The target is a YCII-related domain-containing protein from Boletales.

Target sequence: MSANSELSKFVVWAPDCTDEGALARRLAVRSSHLENANMLSKQGIVRTAGGVLTPDSADAAPSHRKFFGSCLIFEADSLEAVRQHVEEDVYYKTGVWDKEKLLILPILIATGLPPVVPS

Starting minibinder sequence: GFINLIKRVVNSNDPEEIRSLLKKILAIYLGDSAKELTDEYIEIALDAAKVAGKIIKEAEESGQPLSDAELLNDFRFLMYF

In silico complex, binder last:
Amino acid sequence: MSANSELSKFVVWAPDCTDEGALARRLAVRSSHLENANMLSKQGIVRTAGGVLTPDSADAAPSHRKFFGSCLIFEADSLEAVRQHVEEDVYYKTGVWDKEKLLILPILIATGLPPVVPS
Amino acid sequence: GFINLIKRVVNSNDPEEIRSLLKKILAIYLGDSAKELTDEYIEIALDAAKVAGKIIKEAEESGQPLSDAELLNDFRFLMYF
């Protein structure tokens, strides 16, 4: 009865680790993360996403904004498929994202999502 | 144009040239806000430029080259992670 698209969206909430080495780890692997994020976005698997910023970044110039973590909306066949994408991400593997705080949850999207941008 | 600046970054082995090119790229991306760039932010832009360079190469190899405007949109996406 229900449409399959309503059960195919998942939010990933991925705060960064907060130890002194965490930012250095993020910067060291960031280009690999960007390649993966771009690929998944072009494939329609990551439907919307971005870097989450600290609250004081809201009023900061671009150079002074600080990362808090990542937030992504996935479209996938199952929560397990999303978990595979998350665990294959270099930010997960190298401890940029805090595995203890990371959440993968199904979500009902009430207001829609941006269309998939063709590659 | 923007594509050529990205290509020059990717093909350069000179750190001072790369830094100067990234400042030009960021001036296009940020406009007036580019005046107070930190070394950390320039490093963020370098990562995005490297991936943007691969996007350019893939588009050219597929026979569907990008416009400057299209690449700028991709660059914005890459800057947000």

All structures here are predicted, and every effect on binding is computed from them rather than measured.

What does T38E do in the binder loop leading into helix 3? The variant ranks lower than the starting sequence, which remains the working design. Thr38 rests against the target's Ser63, and with glutamate there the binder cannot be placed reliably. A long, charged side chain may be a poor fit for this close approach.

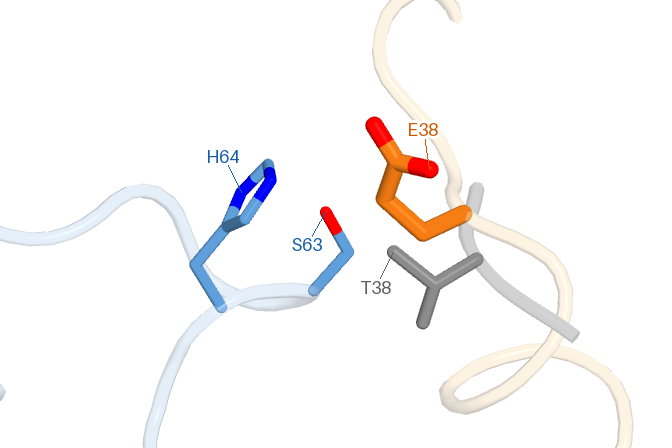
T38E beside target Ser63 and His64, with the old side chain in gray, the new one in orange and target residues in blue. Only one of the repeated predictions is pictured each time, with dashes for its possible hydrogen bonds; the text goes by what most predictions agree on, which may be fewer bonds.

How does L78N, in helix 4, compare? It ranks about the same, so leucine stays. Asparagine keeps both the backbone hydrogen bond to target Arg30 and the contact with target Leu34, which may explain the tie. Elsewhere, binder Asp32 replaces Leu30 and Ser33 against target Pro62, and binder Val51 loses touch with target Glu35.

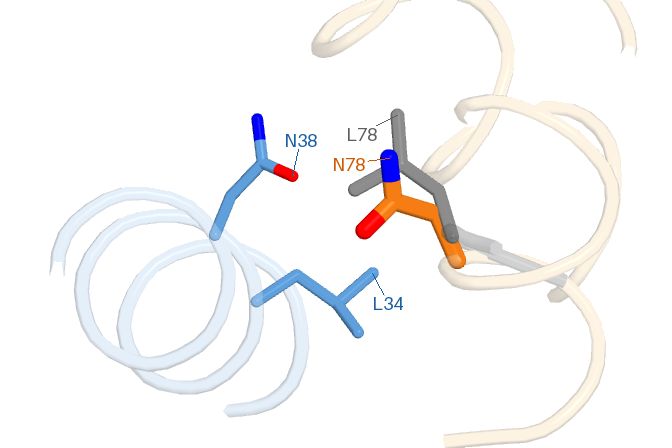
L78N with target Leu34 and Asn38.

What happens with A48F in helix 3? The calculation disfavors it. Ala48 only grazes the target's Arg30 and Leu34, and the phenylalanine variant yields no trustworthy complex. Light contact need not mean spare room: the ring is probably too large for the space.

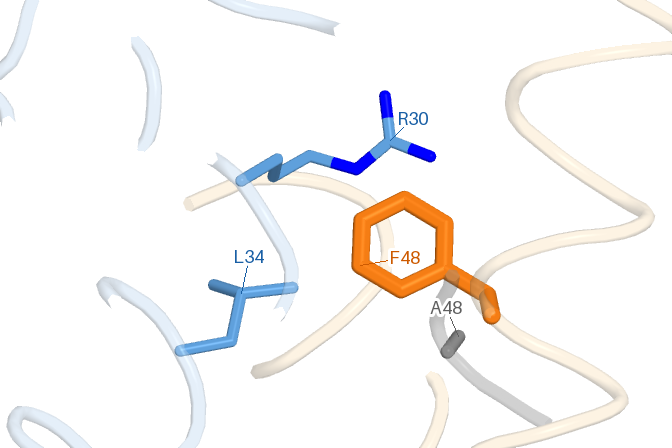
A48F near target Arg30 and Leu34.

Does D74E, which lengthens an acidic side chain in helix 4, make a difference? The ranking hardly moves, and the mutation is left out. Asp74 forms a salt bridge with target Lys42, whereas glutamate only brushes that lysine and target Asn38. Binder Glu40 also loses its salt bridge to target Lys66, and binder Phe77 its contact with target Ser41. These charge pairs appear to contribute little.

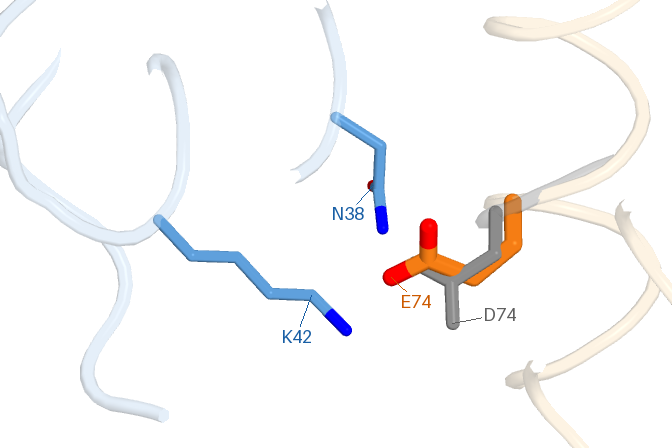
D74E alongside target Asn38 and Lys42.

What about reversing a charge in helix 3 with K54E? This variant ranks roughly level with the working design and is not kept. Lys54 lies against target Glu35 and forms a salt bridge with it, while glutamate finds no steady partner. Binder Glu40, Val51 and Phe77 also lose contact with target Lys66, Glu35 and Asn38, respectively. Salt bridges open to water often add little, which could explain the tolerance.

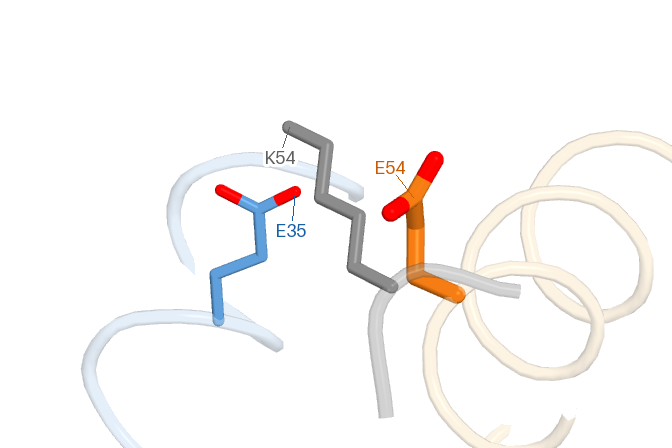
K54E and target Glu35.

How does the loop respond to the uncharged mutation T38Q? It ranks lower. The contact between Thr38 and target Ser63 gives way to a prediction with no dependable binding position. Since glutamine and glutamate both fall behind, charge alone is an unlikely cause, and threonine's short, branched shape may be what suits this spot.

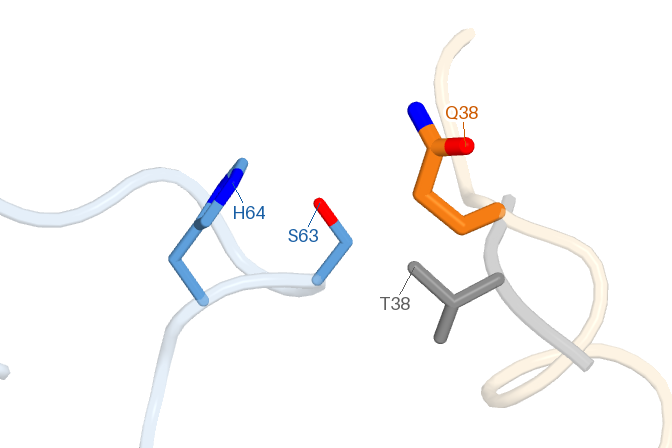
T38Q next to target Ser63 and His64.

Where does M79Y, near the end of helix 4, land? It ranks below the working design. Met79 makes only glancing contact with target Arg30, yet tyrosine leaves the binder's placement uncertain. That slight contact does not explain the result, though a rigid ring may be harder to accommodate than flexible methionine.

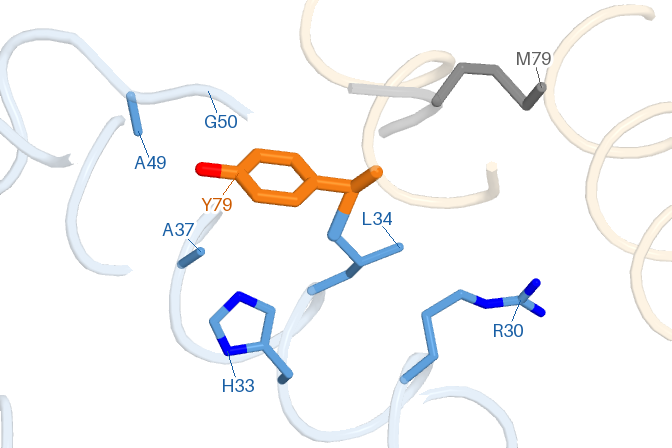
M79Y with target Arg30, His33, Leu34, Ala37, Ala49 and Gly50.

What comes of combining D74W, L78D and F81H at the binder's C-terminal end? The combination is disfavored. In the working design, Asp74 pairs with target Lys42, Leu78 leans on target Leu34, and Phe81 sits against target His33, Leu34, Ala37, Ala49 and Gly50. The variant has no reliable docked arrangement. Bringing aspartate and histidine to a largely nonpolar surface could be costly, but no single mutation can be blamed.

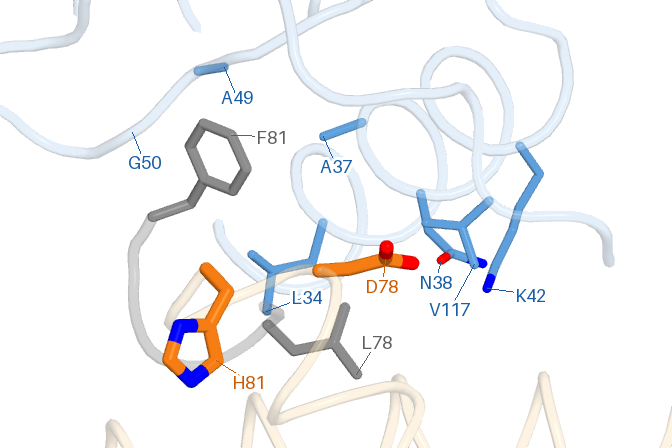
F81H and L78D, laid onto the earlier design's pose, near target residues including Leu34, Ala37, Asn38 and Ala49.

And E36H in the loop, together with K54Y and I55L in helix 3? This variant also ranks lower. Beforehand, the backbone of Glu36 hydrogen-bonds to target Ser63, Lys54 pairs with target Glu35, and Ile55 just reaches target Asn38. Afterward, the complex is too uncertain to read, so the contacts cannot say which change matters.

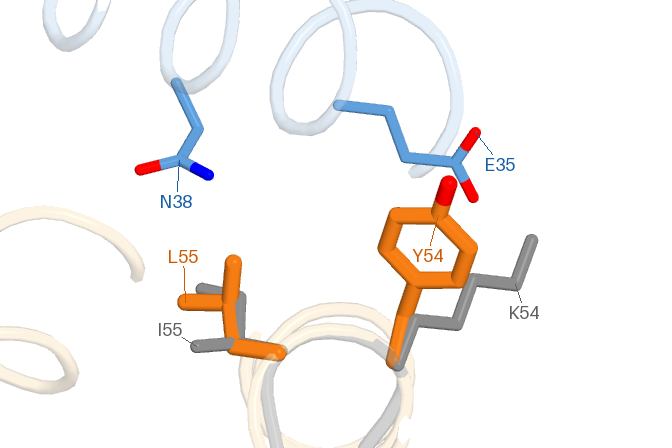
K54Y and I55L, overlaid on the earlier design's pose, with target Glu35 and Asn38.

What is the effect of D47E in helix 3? The ranking is essentially unchanged, and aspartate stays. Asp47 forms a salt bridge with target Arg30, while the longer glutamate merely skims the target's Arg30, Ser31 and Leu34. Once again, a charge pair disappears at little predicted cost.

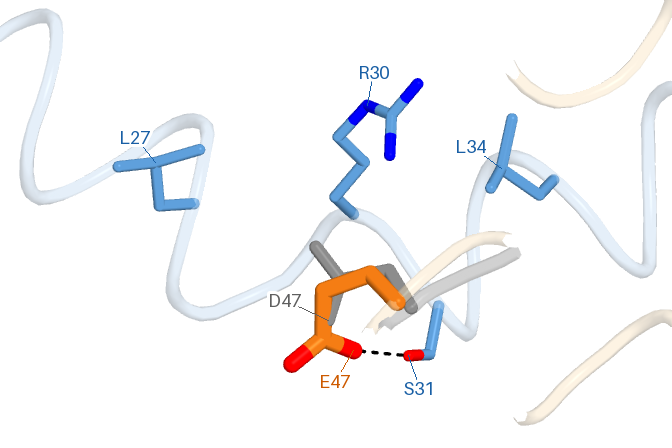
D47E among target Leu27, Arg30, Ser31 and Leu34.

How does I44D fare, one turn earlier in the same helix? The calculation disfavors it. Ile44 lies along target Arg30 and hydrogen-bonds to it through the backbone, but the aspartate variant has no well-defined position on the target. Although an acid might seem a natural partner for arginine, this site probably needs nonpolar bulk against the arginine's hydrocarbon stem.

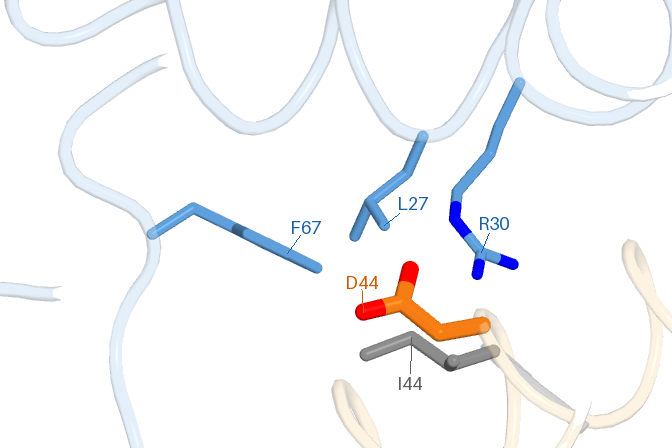
I44D, placed on the earlier design's pose, with target Leu27, Arg30 and Phe67.

What does Y41I do near the start of helix 3? It lowers the ranking. Tyr41 covers the target's Pro62 and Ser63, and with isoleucine no convincing complex emerges. Aromatic rings often stack well on proline, and a smaller, branched side chain may be unable to replace that flat face.

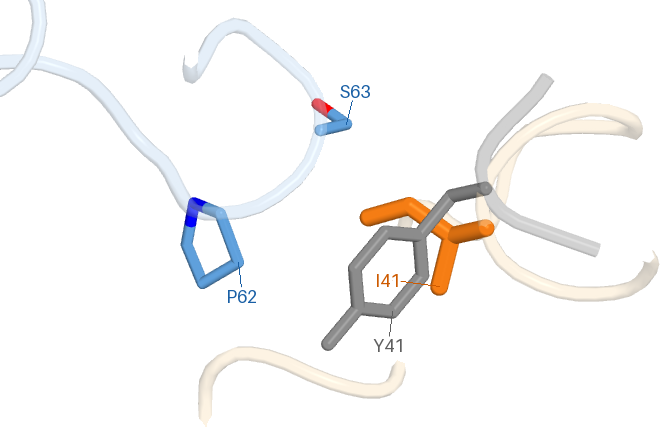
Y41I beside target Pro62 and Ser63.

Back in helix 4, how does L78K compare? Lysine is disfavored. Leu78 contacts target Leu34 and makes a backbone hydrogen bond to target Arg30, whereas the lysine variant cannot be positioned with confidence. Neutral asparagine is tolerated here, so the trouble is more likely charge or length than polarity itself.

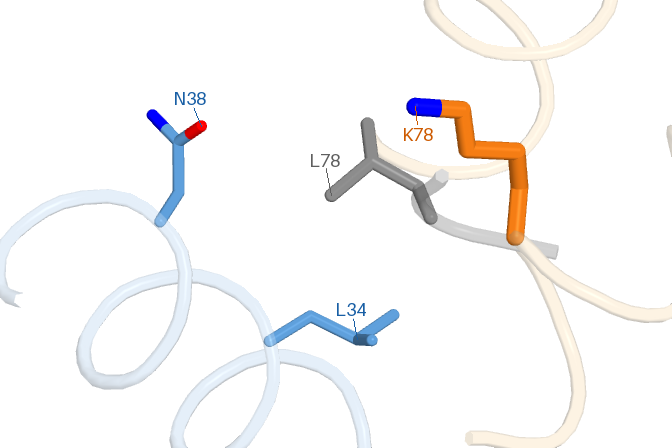
L78K near target Leu34 and Asn38.

What happens when F81L changes the binder's last residue? The variant ranks far higher and becomes the working design. Phe81 contacts the target's His33, Leu34, Ala37, Ala49 and Gly50, with its backbone bonded to target Arg30. Leucine keeps Leu34, Ala49 and Gly50 as neighbors, while its backbone now hydrogen-bonds to target Arg26 and Tyr91. Binder Ile55 also settles against target Asn38. The smaller side chain may let the chain end sit better while still covering nonpolar surface.

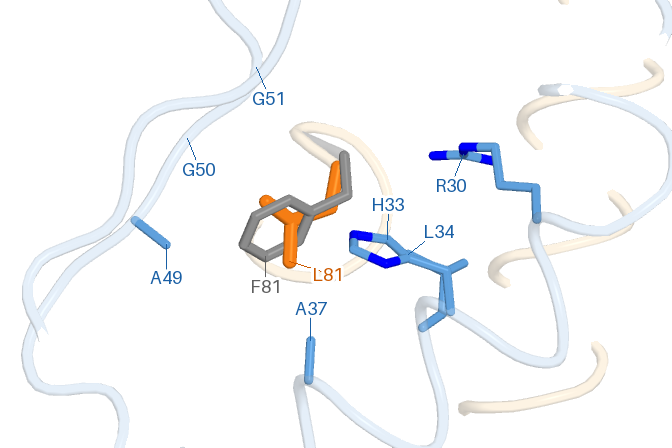
F81L with target Arg30, His33, Leu34, Ala37 and Ala49 through Gly51.

With Leu81 in place, what does A48I do? It ranks far lower and is dropped. Alanine's faint contact with target Arg30 and Leu34 is replaced by a complex too uncertain to interpret. Taken with the phenylalanine result, this suggests that position 48 has little room for bulk, whether aromatic or branched.

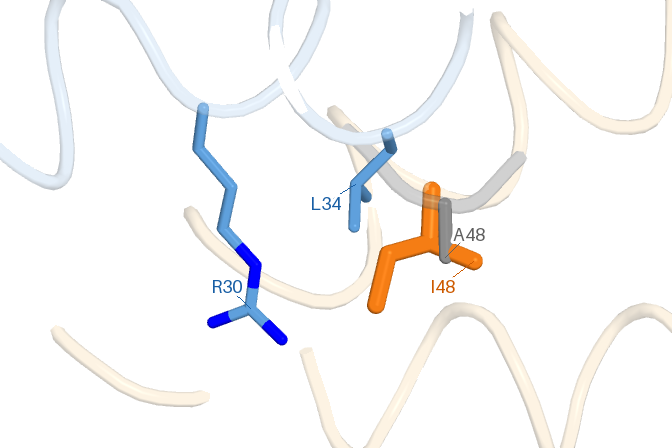
A48I alongside target Arg30 and Leu34.

What about D47S, the next residue over? The calculation favors it, and it joins F81L in the working design. Before the change, Asp47 rests on target Arg30, forms a salt bridge with it and hydrogen-bonds to target Ser31. Serine hydrogen-bonds to Arg30 instead and nestles against both residues.

The effects spread along the interface. Binder Thr38 gains a hydrogen bond to target Ser63, binder Glu40 meets target Leu23, and binder Ile44 shifts its packing from target Arg30 to Phe67. Binder Ile55 loses target Asn38, and binder Leu81 loses its bond to target Tyr91. Since glutamate at position 47 makes no difference, serine's small size may be what helps helix 3 settle.

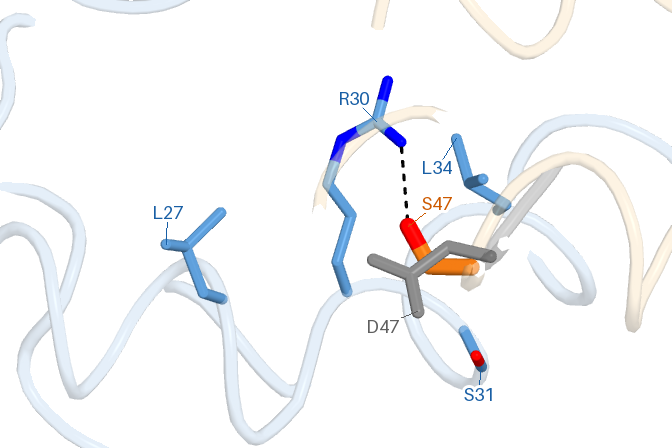
D47S with target Leu27, Arg30, Ser31 and Leu34.

Does shortening a loop side chain with E36D matter? The two designs rank about equally, so the working design stays as it is. Both residues hydrogen-bond to target Ser63 through their backbone, an interaction that presumably depends little on side-chain length.

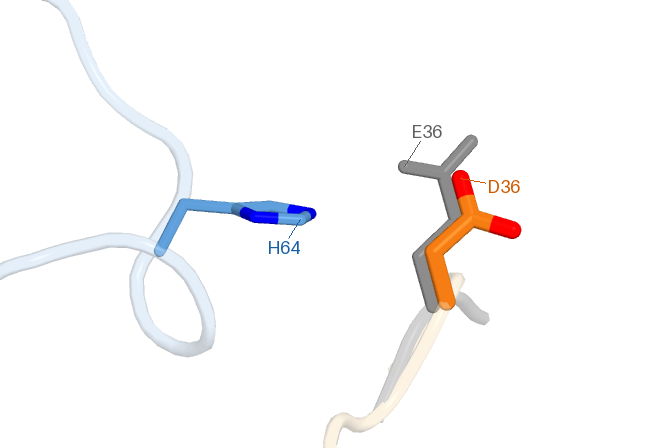
E36D near target His64.

How do S33K in the loop, F77L in helix 4 and L81W at the chain end fare together? They are strongly disfavored. Lys33 keeps serine's contact with target Pro62. Phe77 spans the target's Ala37, Asn38 and Ser41, but leucine makes no lasting contact. Trp81 retains target Leu34 and Ala49 and reaches Ala37 and Leu72, while giving up Gly50 and the backbone bond to target Arg26. Lost packing at 77 and extra bulk at 81 are both plausible causes, and this variant cannot separate them.

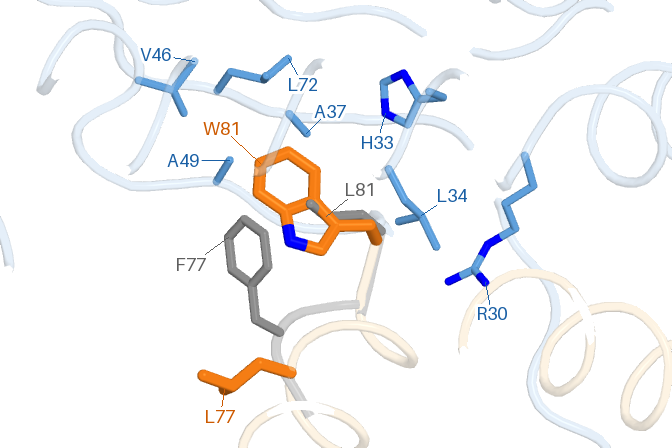
L81W and F77L among target residues including Leu34, Ala37, Ala49 and Leu72.

What results from combining E36D with A48S in helix 3 and Y80N in helix 4? The variant ranks higher, and all three mutations are carried forward. Asp36 loses the backbone bond to target Ser63 and only brushes that residue and target His64. Ser48 hydrogen-bonds to target Arg30, which alanine scarcely reaches. Asn80 preserves tyrosine's backbone-to-backbone hydrogen bond with target Gly51. The new serine bond is an appealing explanation, but neither A48S nor Y80N is tested alone, so the credit belongs to the set.

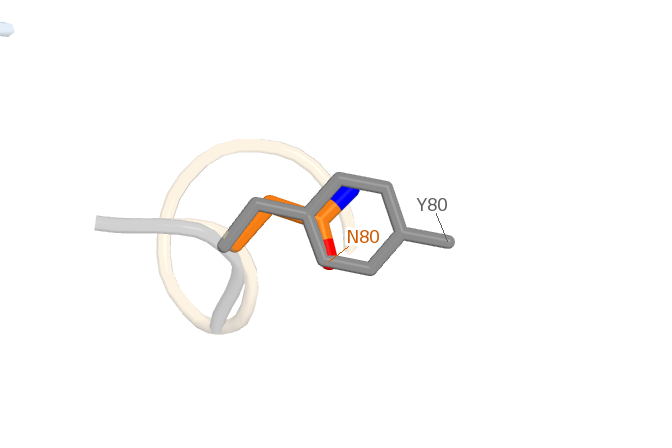
Y80N, with no target residue close enough to be drawn.

The best design overall carries E36D, D47S, A48S, Y80N and F81L. It ranks far higher than the start, and its interface is predicted with confidence.

Final sequence: GFINLIKRVVNSNDPEEIRSLLKKILAIYLGDSAKDLTDEYIEIALSSAKVAGKIIKEAEESGQPLSDAELLNDFRFLMNL

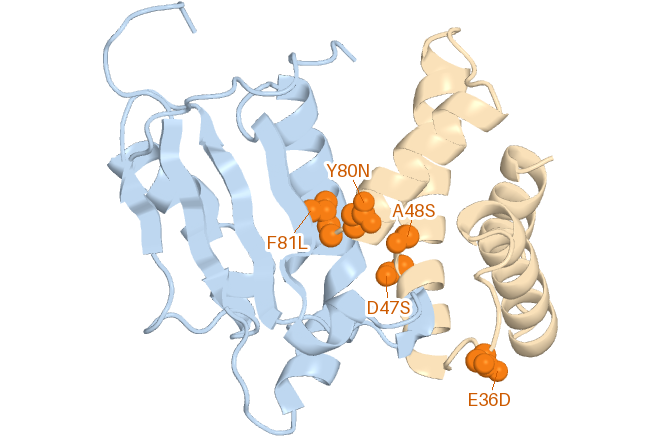
The whole final complex, with the target in pale blue, the binder in pale orange and side chains that differ from the start as orange spheres.

The predictions favor a binder that surrounds target Arg30 with hydrogen bonds, here from small serines at 47 and 48 and the backbones of Ile44, Leu78 and Met79. Nonpolar contacts flank this center: binder Ile44 meets target Leu27 and Phe67, binder Val51 and Leu78 meet target Leu34, and binder Phe77 lies over target Ala37, Asn38 and Ser41. At position 81, leucine is much preferred to phenylalanine, covering target Leu34, Ala49 and Gly50 while its backbone bonds to target Arg26. Position 80 reaches target Gly51 through its backbone, with either tyrosine or asparagine. Around target Pro62 and Ser63, the calculation favors an aromatic ring at binder position 41 and compact threonine at 38.

The predictions argue against bulky residues at binder position 48, long polar ones at 38, aspartate at 44, lysine at 78 and tyrosine at 79. Salt bridges from positions 47, 54 and 74 each appear dispensable, so predicted binding to this target seems to depend more on close fit and well-placed hydrogen bonds than on pairing charges.